# Mutating a minibinder against a BFN domain-containing protein

The target was a BFN domain-containing protein from Nostocales.

Target sequence: MNNLQKSAFTLVIQPEEKIENRVYIIVNYLAKTYLESQWLITEIDATGLLGNRLTSILNNQENTTISSSDFLQLLQEEGQILDLEATLVKSSQEIITVFIRDGYSVDILGVTELLPVNVLNNCIQVDANLFDTQETEISQPKINVVYQKIA

Starting binder sequence: MSKAEKRKEKRKKNIRFFARLLEEALEKLSDFVEKNKDIIFSSKEKEEEFFKLLNEVYIFAFELSHVQ

All structures and binding effects described here came from computational prediction, not from experiments.

## The first helix and the target's C-terminal stretch

The first candidate, R to E at position 7 with L to F at position 26, was predicted to diminish binding and was dropped. Binder R7 had formed salt bridges with target D45, D83 and D102, while L26 had no consistent partner. The mutant could not be placed reliably. A carboxylate facing that acidic cluster was the likelier cause, though neither mutation was tested alone.

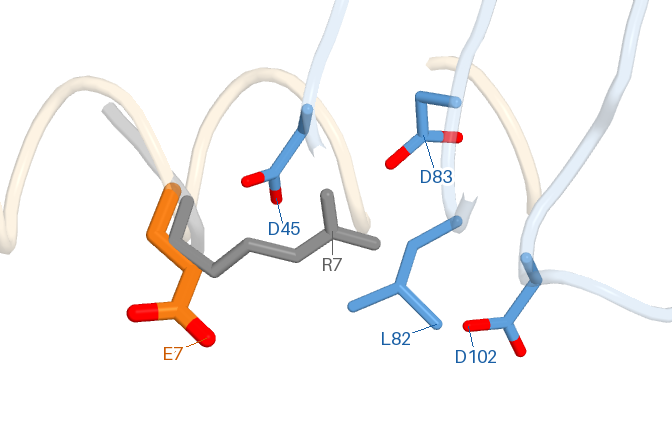
R to E at position 7 near target D45, D83 and D102, with the old side chain gray, the new one orange and target residues blue. These views use one predicted model apiece and draw its polar contacts as dashes; the text goes by what most predictions agree on, which may be fewer bonds.

Combining R to K at position 20 with Y to R at position 58 was predicted to be neutral, so the parent sequence stayed. Binder K20 only grazed target L130, where arginine had rested. R58 kept contact with target I143 but lost the tyrosine's contact with P141 and its hydrogen bond to the K142 backbone, suggesting that these contributed little.

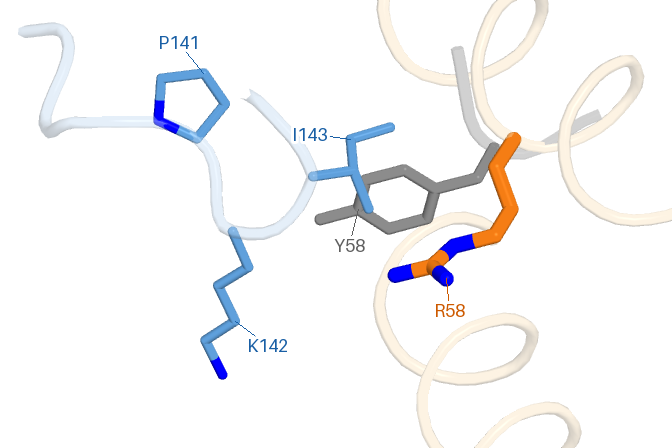
Y to R at position 58, beside target P141, K142 and I143.

R to K at position 11 plus E to Q at position 24 gave a predicted gain and became the parent sequence. Either residue at 11 merely brushed target D102. Binder E24 had contacted target V126 and hydrogen-bonded to the backbone of D127, close to that residue's negative charge. Q24 made lighter contact as the binder repositioned, but removing the repulsion may have outweighed this.

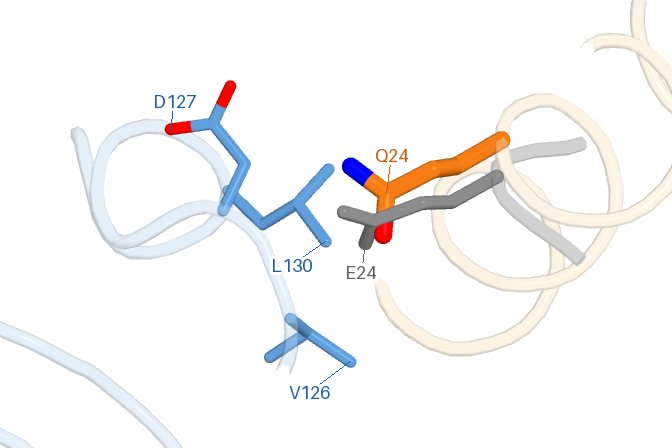
E to Q at position 24, with target V126, D127 and L130.

## The second helix and the target's strands

On its own, E to F at position 63 was predicted to boost binding, and it was carried forward. The glutamate had no lasting contact, whereas the phenylalanine lay against target T10 and Y104. The binder also settled differently, bringing its E56 against target I124 and its I59 against V12. The ring probably helped seat the second helix on a surface better suited to a nonpolar group than to a charge.

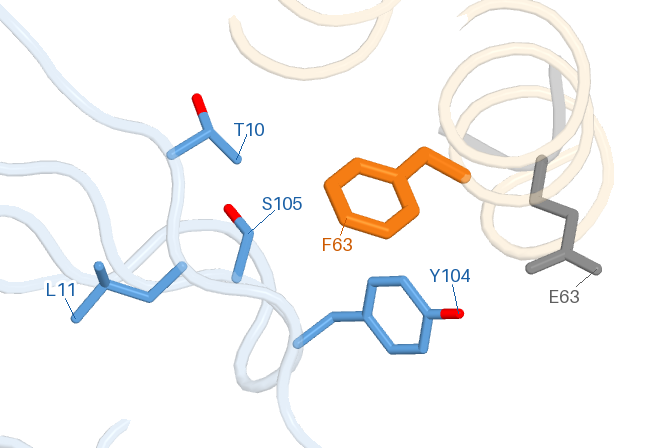
E to F at position 63 near target T10, L11, Y104 and S105, with the old binder superimposed on the new pose.

R to M at position 16 with F to Y at position 62 was predicted to be tolerated, leaving the parent sequence unchanged. Binder residue 16 hardly reached target E135 in either form. Y62 lost the phenylalanine's contact with target Y104, but the backbone of binder F63 and V67 gained hydrogen bonds to that residue, perhaps compensating.

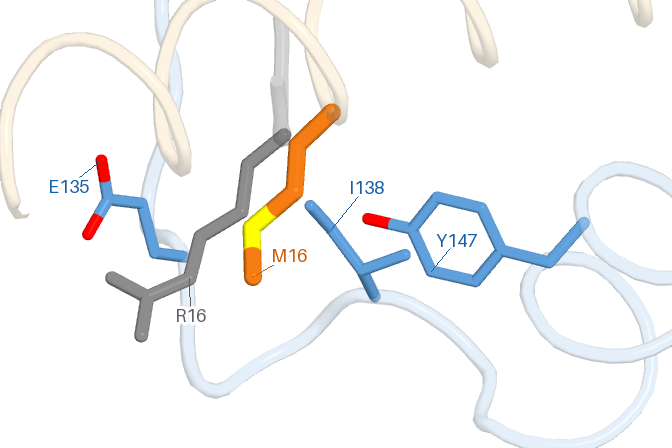
R to M at position 16, with target E135, I138 and Y147.

## The acidic patch and the flanks of the interface

A predicted loss followed K to R at position 10 with E to Y at position 23, and the pair was discarded. Binder R10 extended the lysine's salt bridge with target E43 to D45 and D83. Y23, replacing a barely engaged glutamate, reached target P141 and the K142 backbone. However, the binder moved, and its E56 and I59 lost their hold on target I124, with I59 also leaving V12. Those contacts may have been worth more than the new ones.

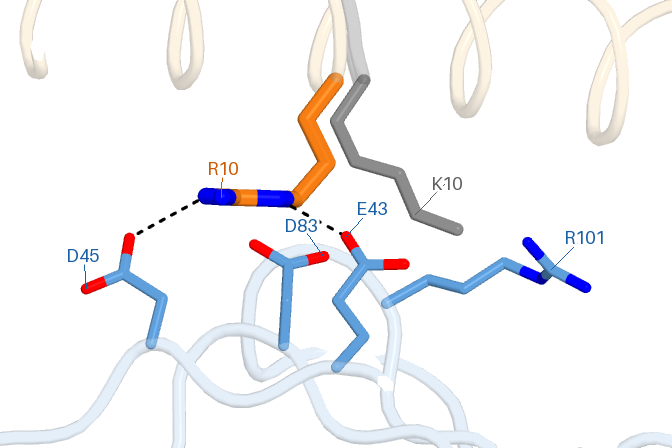
K to R at position 10, among target E43, D45, D83 and R101.

The next candidate carried N to Q at position 14, E to Y at position 23 and I to F at position 59. It was predicted to be severely damaging and was rejected. No dependable binding arrangement emerged. Binder N14 had hydrogen-bonded to target D83 and leaned on R101, I59 had fitted against V12 and I124, and E23 had been peripheral. Larger residues at 14 or 59 may have crowded these sites, but the blame could not be divided.

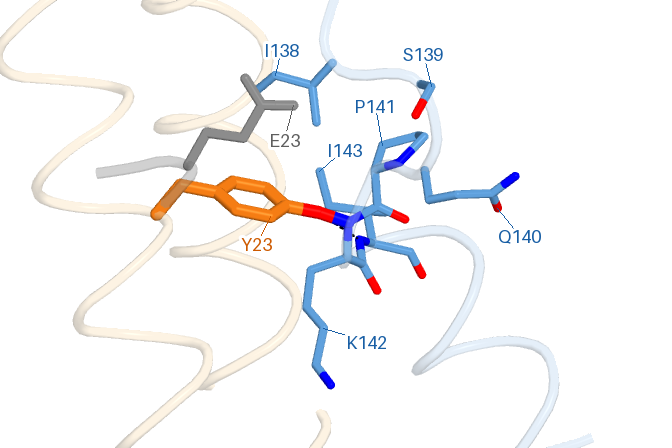
E to Y at position 23, alongside target residues I138 through I143.

K to R at position 11, a reversion, together with L to E at position 26 was predicted to be beneficial and gave a new parent sequence. Binder residue 11 still only skimmed target D102, and residue 26 exchanged contact with target V146 for P141. These small differences did not explain the gain.

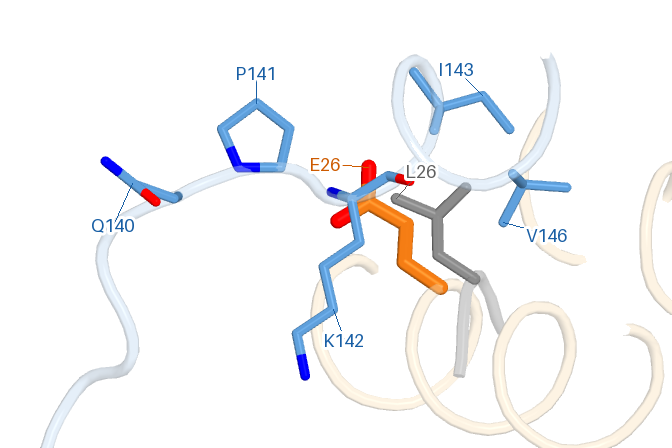
L to E at position 26, near target P141, K142, I143 and V146.

## Aromatic contacts and their polar neighbors

F to Q at position 60 with V to E at position 67 was predicted to be deleterious and was not kept. Binder F60 had covered target T10, I124 and V126. Glutamine made only faint contact there, and binder F63 lost T10 as well. Meanwhile, E67 put a negative charge beside target D102, where valine had been uncharged. Lost nonpolar contact and new repulsion were both plausible causes.

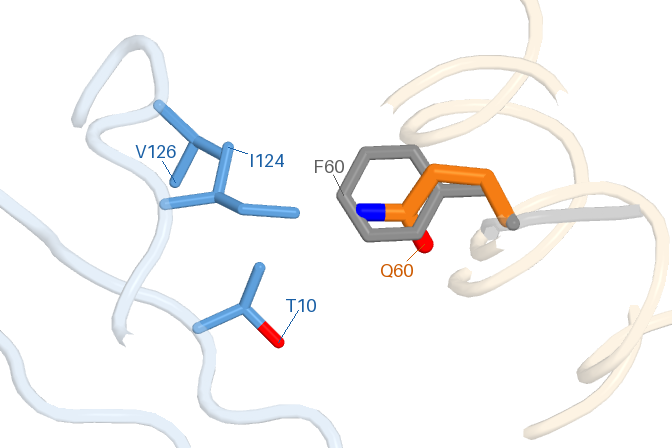
F to Q at position 60, facing target T10, I124 and V126.

F to Y at position 18, K to R at position 28 and F to K at position 62 were together predicted to be advantageous, and all entered the parent sequence. Binder Y18 preserved the ring's contacts with target R101 and S105 while adding hydrogen bonds to S105 and the R101 backbone. Residue 28 remained marginal near target Q125, and K62 largely withdrew from Y104. The tyrosine hydroxyl was the most plausible contributor, although it was not isolated and the binder also moved.

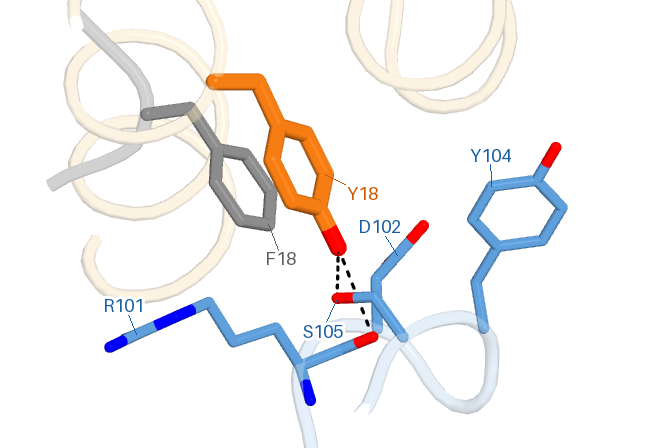
F to Y at position 18, with target R101, D102, Y104 and S105.

K to H at position 10 was predicted to leave binding about the same, so lysine stayed. Histidine traded the salt bridge with target E43 for a hydrogen bond, kept contact with D83 and removed the charge clash with R101. These effects may have cancelled.

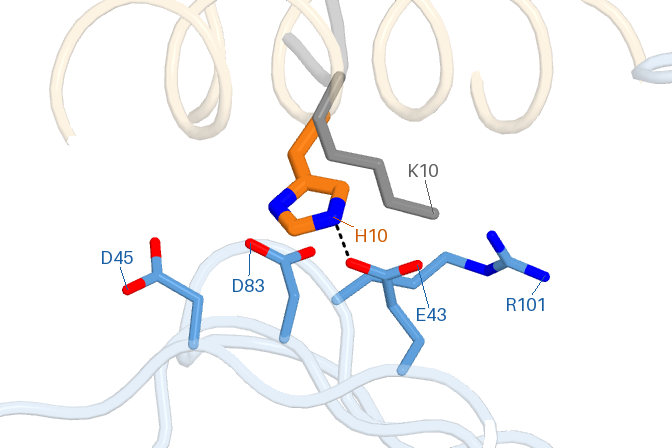
K to H at position 10, near target E43, D45, D83 and R101.

A large predicted loss came with R to H at position 7, Q to K at position 24 and F to L at position 60, and none was retained. Binder H7 gave up the salt bridge with target D45. K24 still met target L130 but lost the hydrogen bond that glutamine had by then formed with D127. L60 scarcely reached target T10 and I124 and no longer met V126. With several sites weakened and the binder displaced, no single mutation could be blamed.

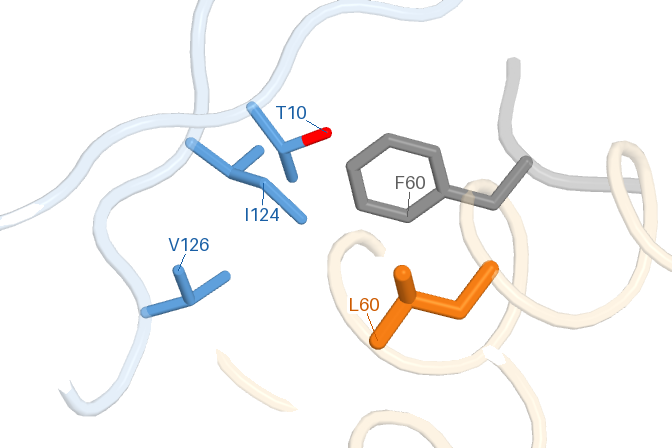
F to L at position 60, opposite target T10, I124 and V126.

## The rim of the binding surface

E to L at position 27 was predicted to be neutral and was not adopted. Neither side chain engaged the target consistently. Binder Q24 lost its hydrogen bond and contact with target D127 at no evident cost, suggesting that this interaction was dispensable.

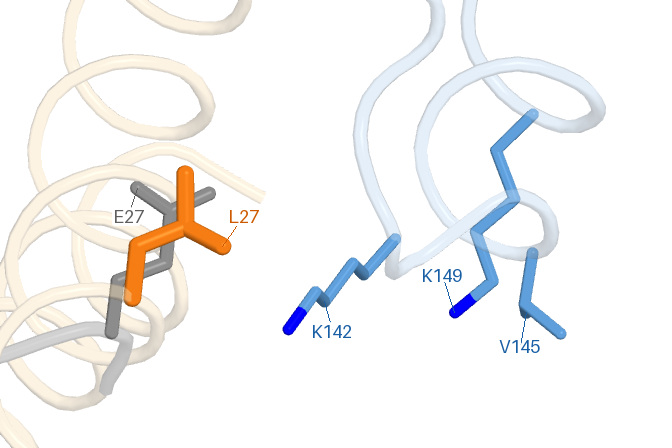
E to L at position 27, with target K142, V145 and K149.

S to F at position 30 likewise brought no predicted change, and the parent sequence stood. Like the serine, the ring found no stable partner on the target, so it presumably buried little.

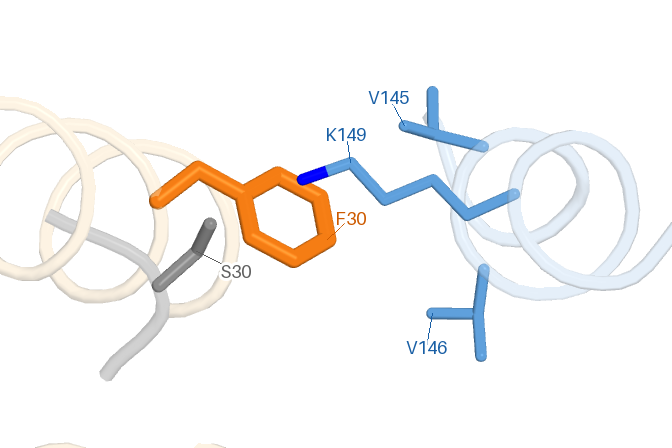
S to F at position 30, with target V145, V146 and K149.

K to E at position 13 with S to K at position 65 was predicted to be tolerated but was not carried forward. Both positions had been out of contact, and binder K65 remained so. E13 formed a salt bridge with target R101, and binder N14 gained a hydrogen bond to it, while Q24 lost D127. The charge pair may have offered little because water competes well for such groups at an interface's edge.

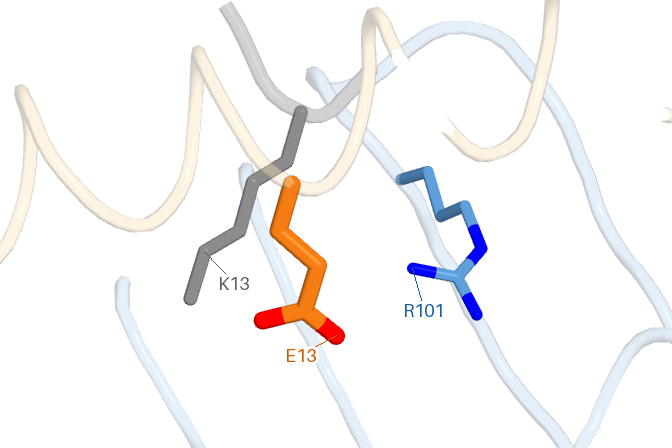
K to E at position 13, next to target R101.

## Around target S105, I124 and Y104

Y to L at position 18 with E to L at position 56 was predicted to diminish binding sharply and was set aside. Binder L18 lost the tyrosine's hydrogen bonds and contacts at target R101 and S105. L56 still touched target I124, but the binder shifted, taking I59 and F60 off I124 and F60 off V126. Losing the tyrosine was the clearest chemical change, though position 56 may have contributed.

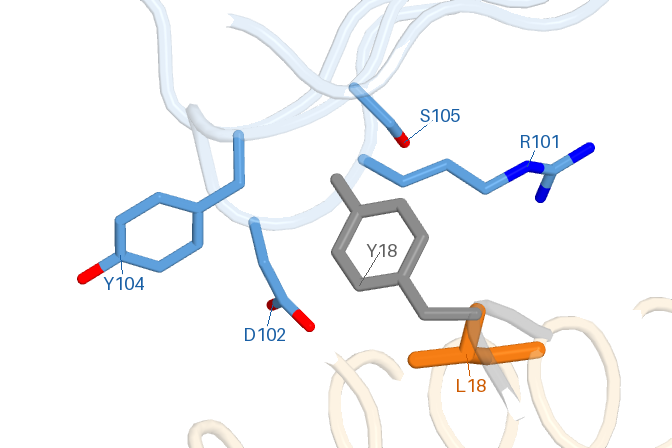
Y to L at position 18, with target R101, D102, Y104 and S105.

Alone, E to K at position 56 was predicted to be damaging, so glutamate remained. Both side chains lay against target I124. Binder Q24 lost its hydrogen bond to target D127, but that had also happened in neutral candidates, so the contacts left this loss unexplained.

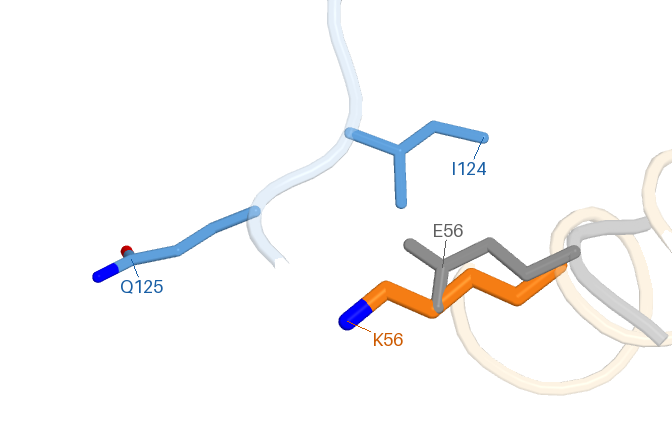
E to K at position 56, beside target I124 and Q125.

K to G at position 62 was predicted to be neutral, and lysine was kept. Both residues only grazed target Y104. Although the binder moved and its Q24 again left target D127, the side chain at 62 appeared to add little.

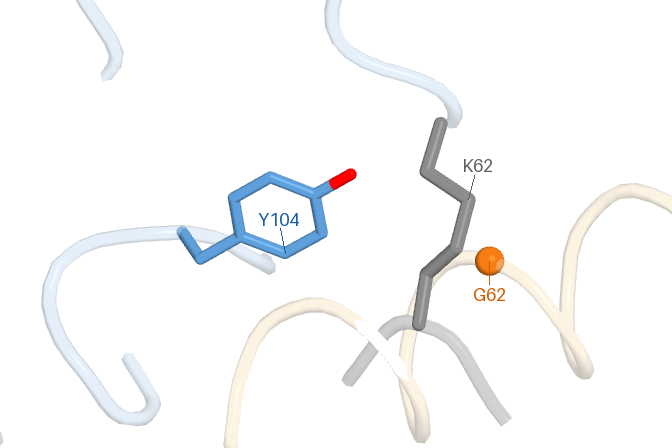
K to G at position 62, near target Y104.

## What the predictions favored for this target

The best design combined Y18, Q24, E26, R28, K62 and F63, with the original R11 restored. It had a confidently modelled interface and a large predicted gain over the starting binder.

Final binder sequence: MSKAEKRKEKRKKNIRFYARLLEQAEERLSDFVEKNKDIIFSSKEKEEEFFKLLNEVYIFAKFLSHVQ

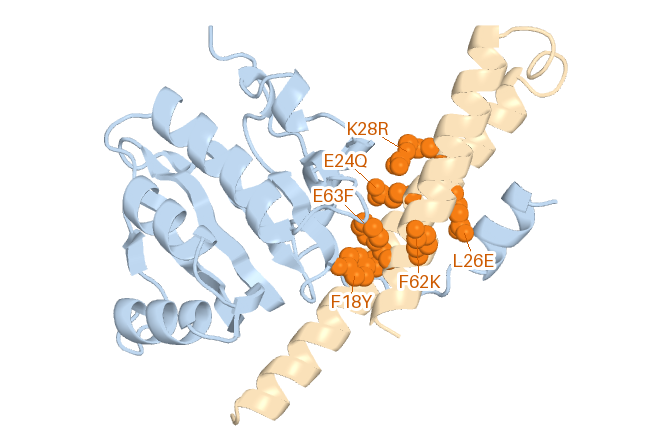
The whole final complex, with the target pale blue, the binder pale orange and side chains that differ from the start as orange spheres.

The predictions favored a nonpolar core spanning both binder helices. On the second, F63 met target T10, Y104 and S105, F60 covered T10, I124 and V126, and I59 met V12 and I124. F63 had the clearest support, having been introduced alone. On the first helix, F17 and L21 lay against the region around target L130, though neither was varied.

Around that core, the favored pattern was a positive residue at binder position 7 for target D45, lysine or histidine at 10 for E43, and asparagine at 14 for D83. It also included tyrosine at 18 for R101 and S105, uncharged glutamine at 24 beside D127, and glutamate over lysine at 56. Binder positions 27, 30 and 62 tolerated very different side chains.

The predictions argued against acids at binder positions 7 and 67, smaller residues at 18 and 60, and added bulk at 14 or 59, although all of these came from combined mutations. Extra contacts with the target's stretch around P141 brought no consistent predicted benefit and were absent from the final interface.